Scientist: What surface does this 70-residue minibinder cover on its target, a SAM domain-containing protein from an unclassified Pseudogymnoascus?

Target: MSTMETLADILHSLGISEYLGSFIAAGFLTWTDLLDITEAELESLDVKRGHRRKLQRRIATERGLPKGTPLVPSPPVADV

Starting binder: LARPRALRRRAKRRRVIAAARGMTSEAAIARRARVVGAQVGLTGEYIQTAIDAFITLVRYRRRLREEPPQ

The predicted pose of the binder on its target:
């Protein structure tokens, strides 16, 4: 039977399900909500750097970006 | 830099989630989320999104607790 990919399913596939509650408590309720999450927001939720890279790469894949596309600009705090 | 309208919507959804914190009954969660969602001014579509997400989290946490530690 087909399954709908939920935020929980996606985080589970990435091995970072530990953050599901934090994302929901912060108001990120769906995968679509997470597509706009910033590095600063991930850092404020205490998402570890390696886990941030996993999530951001999955987001890039969802948006159709090539594998290996830079995930975070340098420096991490860009001009506005 | 967070968008102002997205921040307001997220804050309202956070209040709905907080109000249902600790609940395990899906019917009770939906009932509470609709009451609080209306109180904070969310439309029905946004309330339903919060209900669905919270029920998904509750179901996921229940599944994790039922797995043995291995």
């Amino acid at each position: 039977m087909s399954t709908m990919e939920t935020l929980a399913d996606i985080l589970h596939s990435l091995g970072i399900s530990e953050y599901l509650g934090s994302f929901i408590a912060a108001g990120f309720l769906t995968w679509t909500d997470l597509l706009d999450i910033t590095e600063a927001e991930l850092e404020s939720l205490d998402v570890k750097r390696g886990h941030r890279r996993k999530l951001q790469r999955r987001i890039a894949t969802e948006r159709g970006l090539p594998k290996g596309t830079p995930l975070v600009p340098s420096p991490p705090v860009a001009d506005v | 830099l967070a968008r102002p309208r997205a921040l307001r919507r997220r804050a309202k959804r956070r209040r709905v989630i907080a109000a249902a914190r600790g609940m395990t009954s899906e019917a009770a969660i939906a009932r509470r989320a609709r009451v609080v969602g209306a109180q904070v001014g969310l439309t029905g579509e946004y309330i339903q999104t919060a209900i669905d997400a919270f029920i998904t989290l509750v179901r996921y946490r229940r599944r994790l607790r039922e797995e043995p530690p291995q």

Colleague: A largely nonpolar patch, target L20, G21, I24 and A26 through L29, bordered by S17 and the acidic D33 and E41. The binder meets it with R10, R13, R14 and I17 from helix 1, and T49, A53, L57 and Y60 from helix 3. All structures and binding changes here are computed, not measured.

Scientist: In the first trial, does L57F make a poorer binder than the start?

Colleague: Yes, it is predicted to be poorer. Binder L57 nestles against target L20, G21 and I24. A rigid phenyl ring may fit there less well, though the variant has no reliable pose to confirm it.

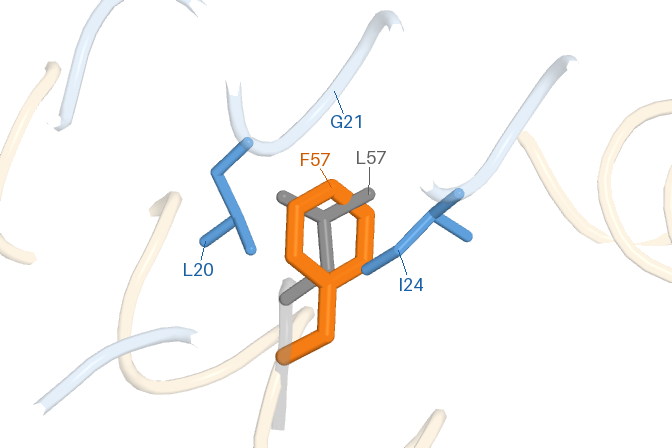
L57F near target L20, G21 and I24, with the old side chain gray, the new one orange and target residues blue. The close-ups each come from a single predicted structure, whose polar contacts are dashed; the discussion ignores those that don't recur across predictions.

Scientist: Is binding enhanced by R13P?

Colleague: No, predicted binding is diminished. The arginine lies against target L29 and forms a salt bridge with D33. Proline removes the charge and may distort helix 1, but its placement is uncertain.

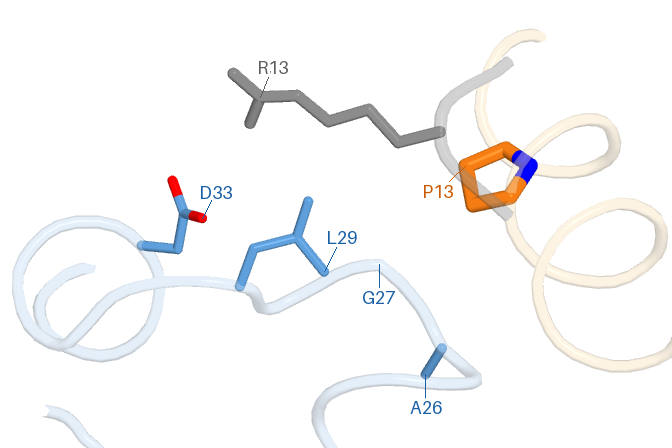
R13P near target A26, G27, L29 and D33.

Scientist: Does R10W weaken or strengthen the grip?

Colleague: It weakens the modelled grip. Binder R10 runs along target A26, G27 and F28 and pairs with E41. Tryptophan cannot form that salt bridge, a plausible cost, although its own contacts are unclear.

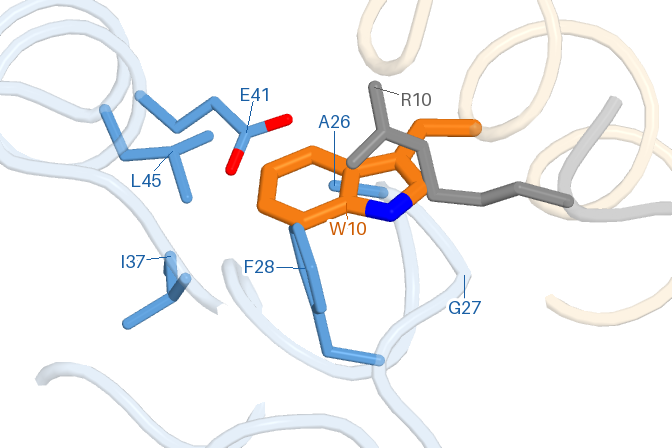
R10W near target A26, G27, F28 and E41.

Scientist: Tighter or looser after R13Y?

Colleague: Far tighter in the prediction, so this becomes the best design so far. Tyrosine gives up the salt bridge to target D33, keeps L29 and adds G27. Glycine leaves its backbone exposed, and a flat ring may cover that surface better than a flexible arginine.

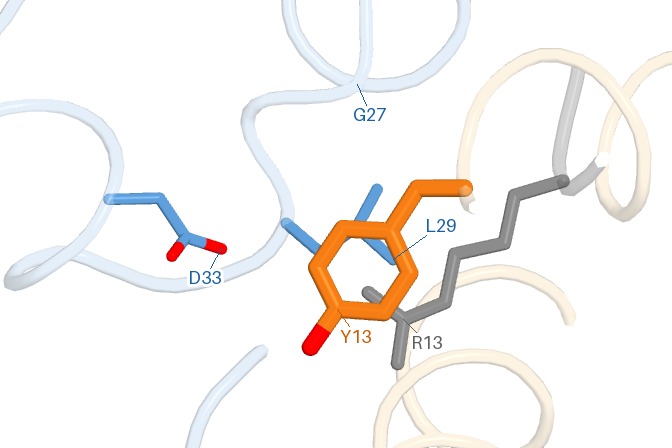
R13Y near target G27, L29 and D33.

Scientist: Does adding Y60F make a poorer binder?

Colleague: No, a predicted equivalent, so Y60 stays. Phenylalanine still rests on target S17 and L20 but loses the hydrogen bond to the S17 backbone, suggesting the hydroxyl adds little.

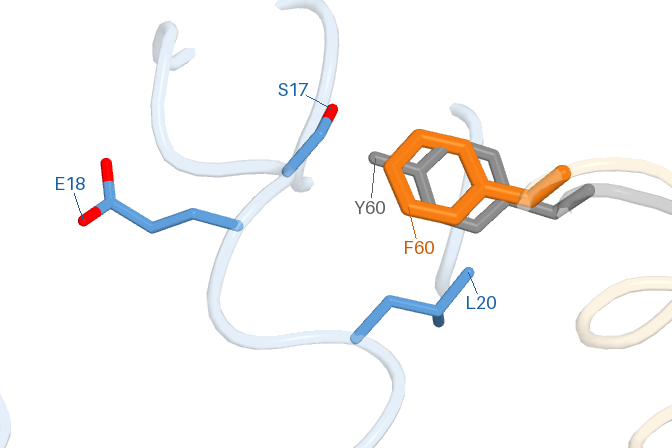
Y60F near target S17, E18 and L20.

Scientist: Does R10P enhance binding?

Colleague: No, computed binding falls sharply. Proline cannot reproduce the arginine's reach across target G27 and F28 to E41, and it may also disturb helix 1. No dependable pose emerges to separate these explanations.

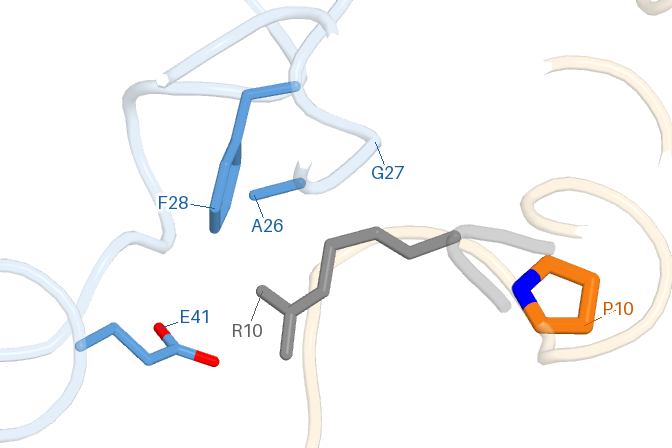
R10P near target A26, G27, F28 and E41.

Scientist: Does A2R+A53E weaken or strengthen the grip?

Colleague: It greatly weakens the predicted grip. Binder A2, in the opening loop, has no steady partner, while A53 sits against target L29. A larger, charged side chain beside that leucine could be costly, but the pose is unreliable and neither substitution is tested alone.

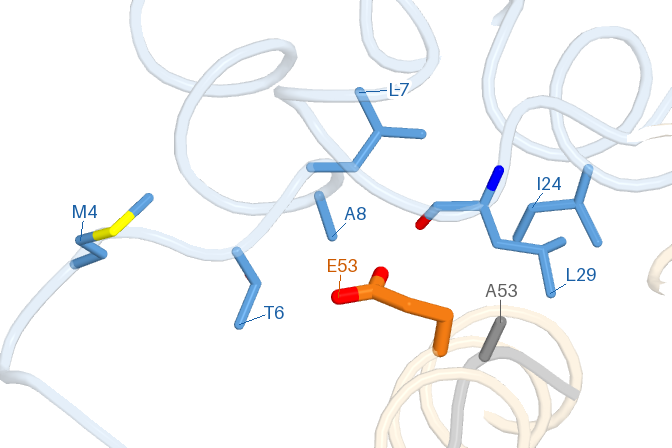
A53E near target residues including I24 and L29.

Scientist: Is D52N+Y60H poorer than the best design so far?

Colleague: No, it is modelled as equivalent and is not kept. Binder position 52, in helix 3, has no lasting target contact either way. Histidine at 60 keeps target L20 and lets go of S17, apparently a dispensable contact.

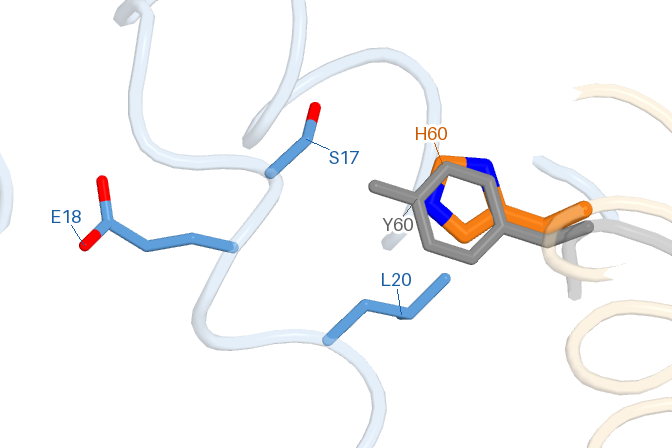
Y60H near target S17, E18 and L20.

Scientist: Is binding enhanced by L1I?

Colleague: No, predicted binding is essentially unaltered, and leucine stays. Neither of these similar hydrophobic side chains steadily engages the target from the tip of the binder's opening loop.

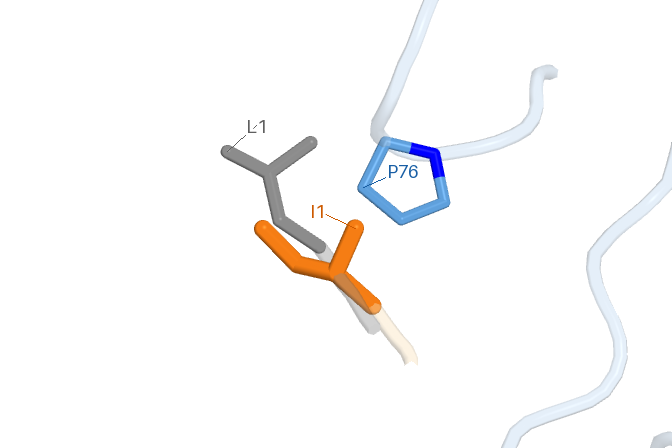
L1I near target P76.

Scientist: Tighter or looser after L1S?

Colleague: Tighter, as modelled, and it joins R13Y in the best design so far. The small, polar serine has no steady contact either, but binder R3 gains a salt bridge to target E41. The effect may be indirect, through how the loop settles.

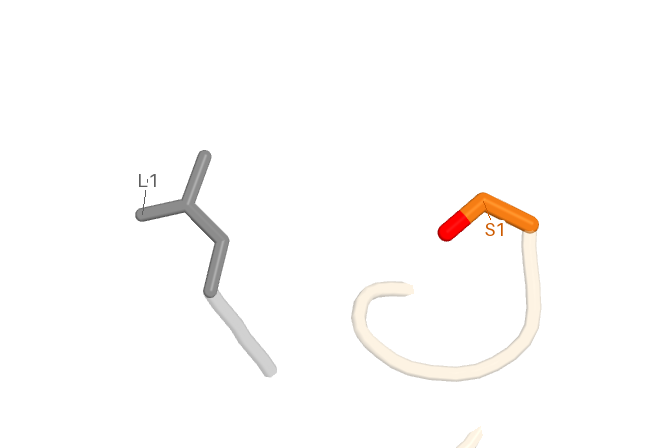
L1S in close-up, with no target residue near enough to draw.

Scientist: Does Y13T+R14E weaken or strengthen the grip?

Colleague: It weakens the computed grip greatly. Threonine still meets target G27 and L29, but offers less surface than a ring. Binder position 14 trades packing on target A26 for a glancing touch of A25, and brings negative charge toward a patch with acidic edges. Either change could hurt, and new contacts from binder Y46 to target L29 and D33 do not compensate.

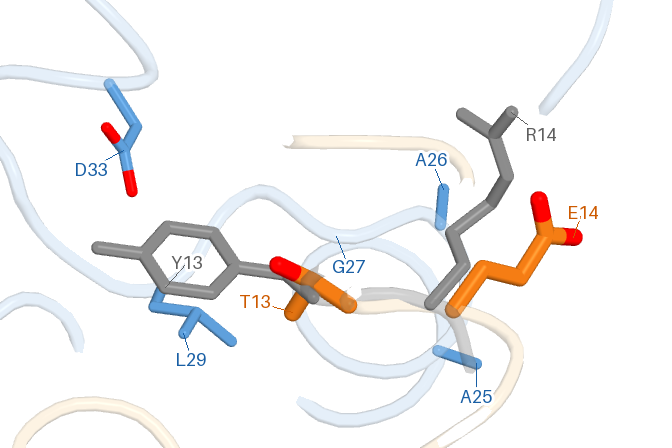
Y13T+R14E near target A25, A26, G27, L29 and D33.

Scientist: Is Y13T+A50F a poorer binder?

Colleague: Yes, predicted to be far poorer. Threonine again keeps target G27 and L29. In helix 3, binder F50 presses on target L29, which alanine only grazed; binder Y46 joins it, while I17 swaps that leucine for target A25. Two large losses sharing Y13T suggest the ring matters, though neither isolates it.

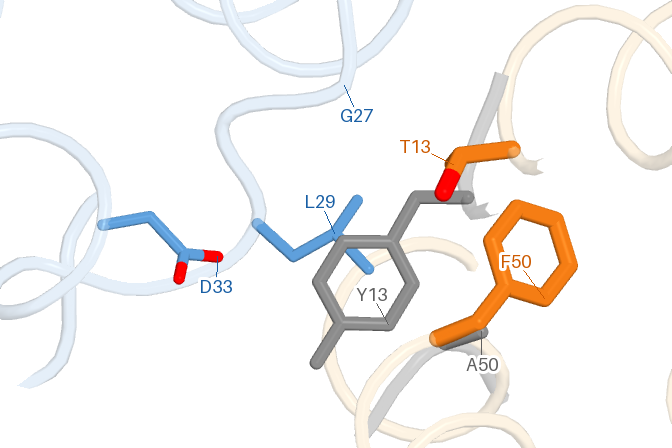
Y13T+A50F near target G27, L29 and D33.

Scientist: Does R10H enhance binding?

Colleague: No, expected binding is greatly diminished. Histidine is shorter than arginine and mostly neutral, so it probably cannot both cover target A26 through F28 and pair with E41. The variant cannot be placed with confidence.

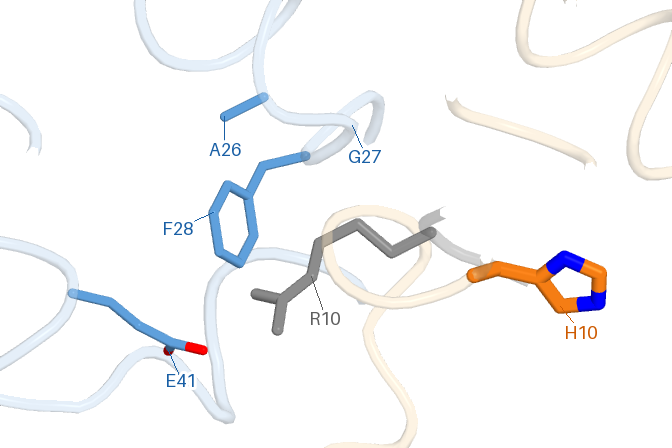
R10H near target A26, G27, F28 and E41.

Scientist: Tighter or looser after A50V+Y60A?

Colleague: Looser, by prediction. Valine leans more fully on target L29, while alanine at binder position 60 loses target S17 and only brushes L20. Crowding at the first site or lost packing at the second could explain it.

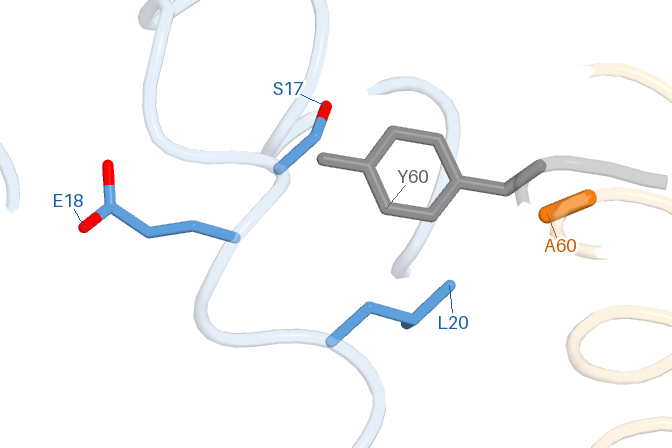
Y60A near target S17, E18 and L20.

Scientist: Does R3S+A20L weaken or strengthen the grip?

Colleague: It strengthens the predicted grip, and both substitutions carry forward. Binder position 3 loses its salt bridge to target E41 and its hydrogen bond to the D36 backbone, and binder R10 loses target A26. The binder's own position 20, in helix 1, has no steady contact before or after. The contacts do not explain this gain.

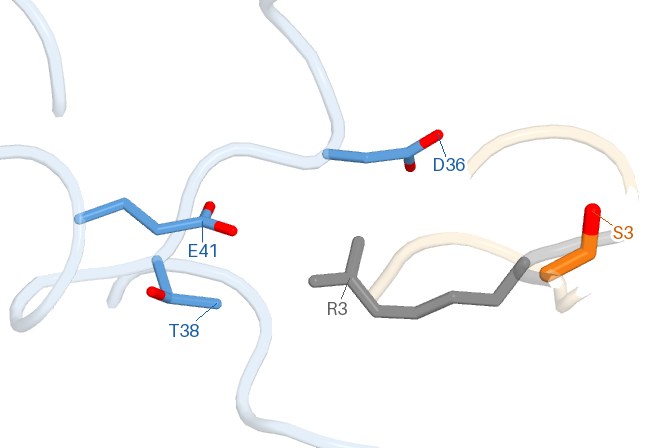
R3S near target D36, T38 and E41.

Scientist: Is T43S+Y60V a poorer binder?

Colleague: No, it is computed to be equivalent, and is not adopted. Binder loop position 43 has no stable partner with either residue. Valine at 60 drops target S17 but holds L20, so a ring seems unnecessary there.

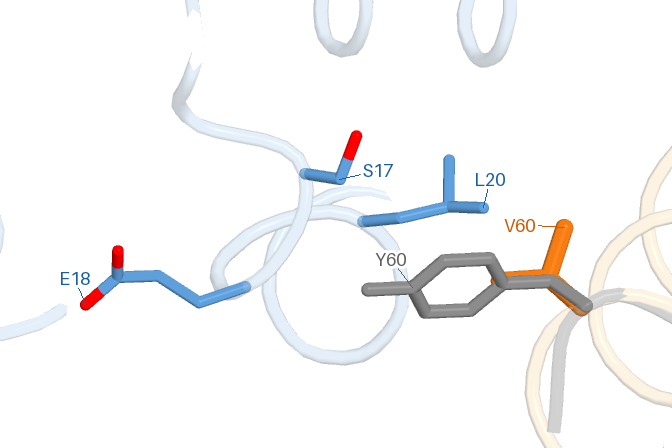
Y60V near target S17, E18 and L20.

Scientist: Is binding enhanced by R10F?

Colleague: No, modelled binding drops steeply. Phenylalanine touches target A26 and G27 but loses F28 and the E41 salt bridge. The pose shifts: binder Y13 leaves target G27, R14 leaves A26, and I17 moves from I24 to A25 as binder F54 reaches I24. Arginine may therefore help hold helix 1 in register.

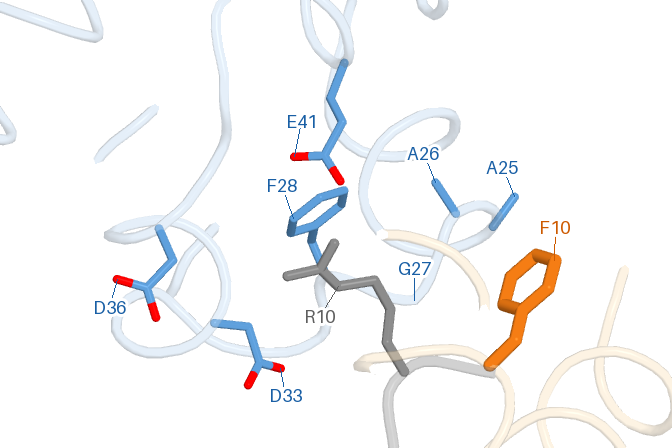
R10F near target residues including A26, G27, F28 and E41.

Scientist: Tighter or looser after A2R+Y60M?

Colleague: Neither, really, in the prediction, so the best design so far stands. Binder position 2 exchanges packing on target D36 for T38 and a salt bridge with E41, while methionine keeps target L20 without S17. An added salt bridge need not bring a net gain.

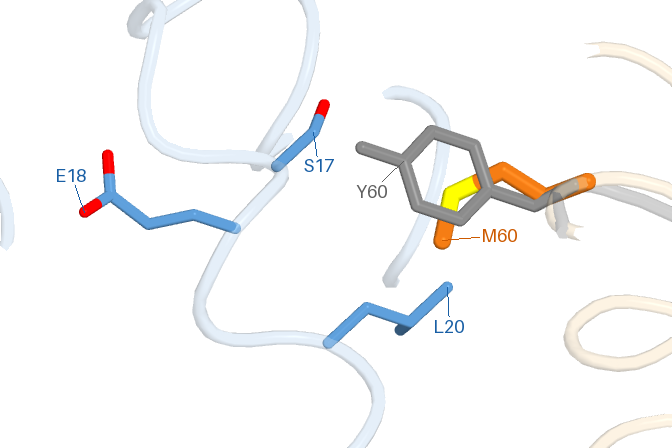
Y60M near target S17, E18 and L20.

Scientist: Which design ranks best overall?

Colleague: The one carrying L1S+R3S+R13Y+A20L, predicted to bind far better than the start. Its interface is confidently modelled, and includes a hydrogen bond between the backbones of binder S1 and target P73.

Its sequence: SASPRALRRRAKYRRVIAALRGMTSEAAIARRARVVGAQVGLTGEYIQTAIDAFITLVRYRRRLREEPPQ

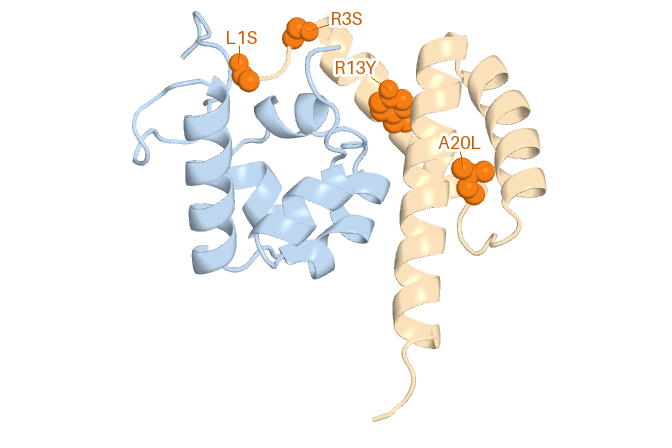
The final complex, with the target pale blue, the binder pale orange and side chains that differ from the start as orange spheres.

Scientist: What does this target want from a binder?

Colleague: The predictions favor arginine at binder position 10, spanning target G27 and F28 to reach E41, and tyrosine at 13, covering G27 and L29. Leucine suits position 57, against target L20, G21 and I24. Binder R14, I17, T49 and A53 complete the packing, though none is tested alone. Position 60 accepts varied side chains that still pack against target L20. Serine is favored at position 1, as is R3S+A20L as a pair, for reasons the contacts leave unclear.

They disfavor replacing R10, putting proline at 10 or 13, and phenylalanine at 57. With less certainty, because the substitutions come in pairs, they also argue against shrinking 13 to threonine or 60 to alanine, adding bulk at 50, and placing negative charge at 14 or 53.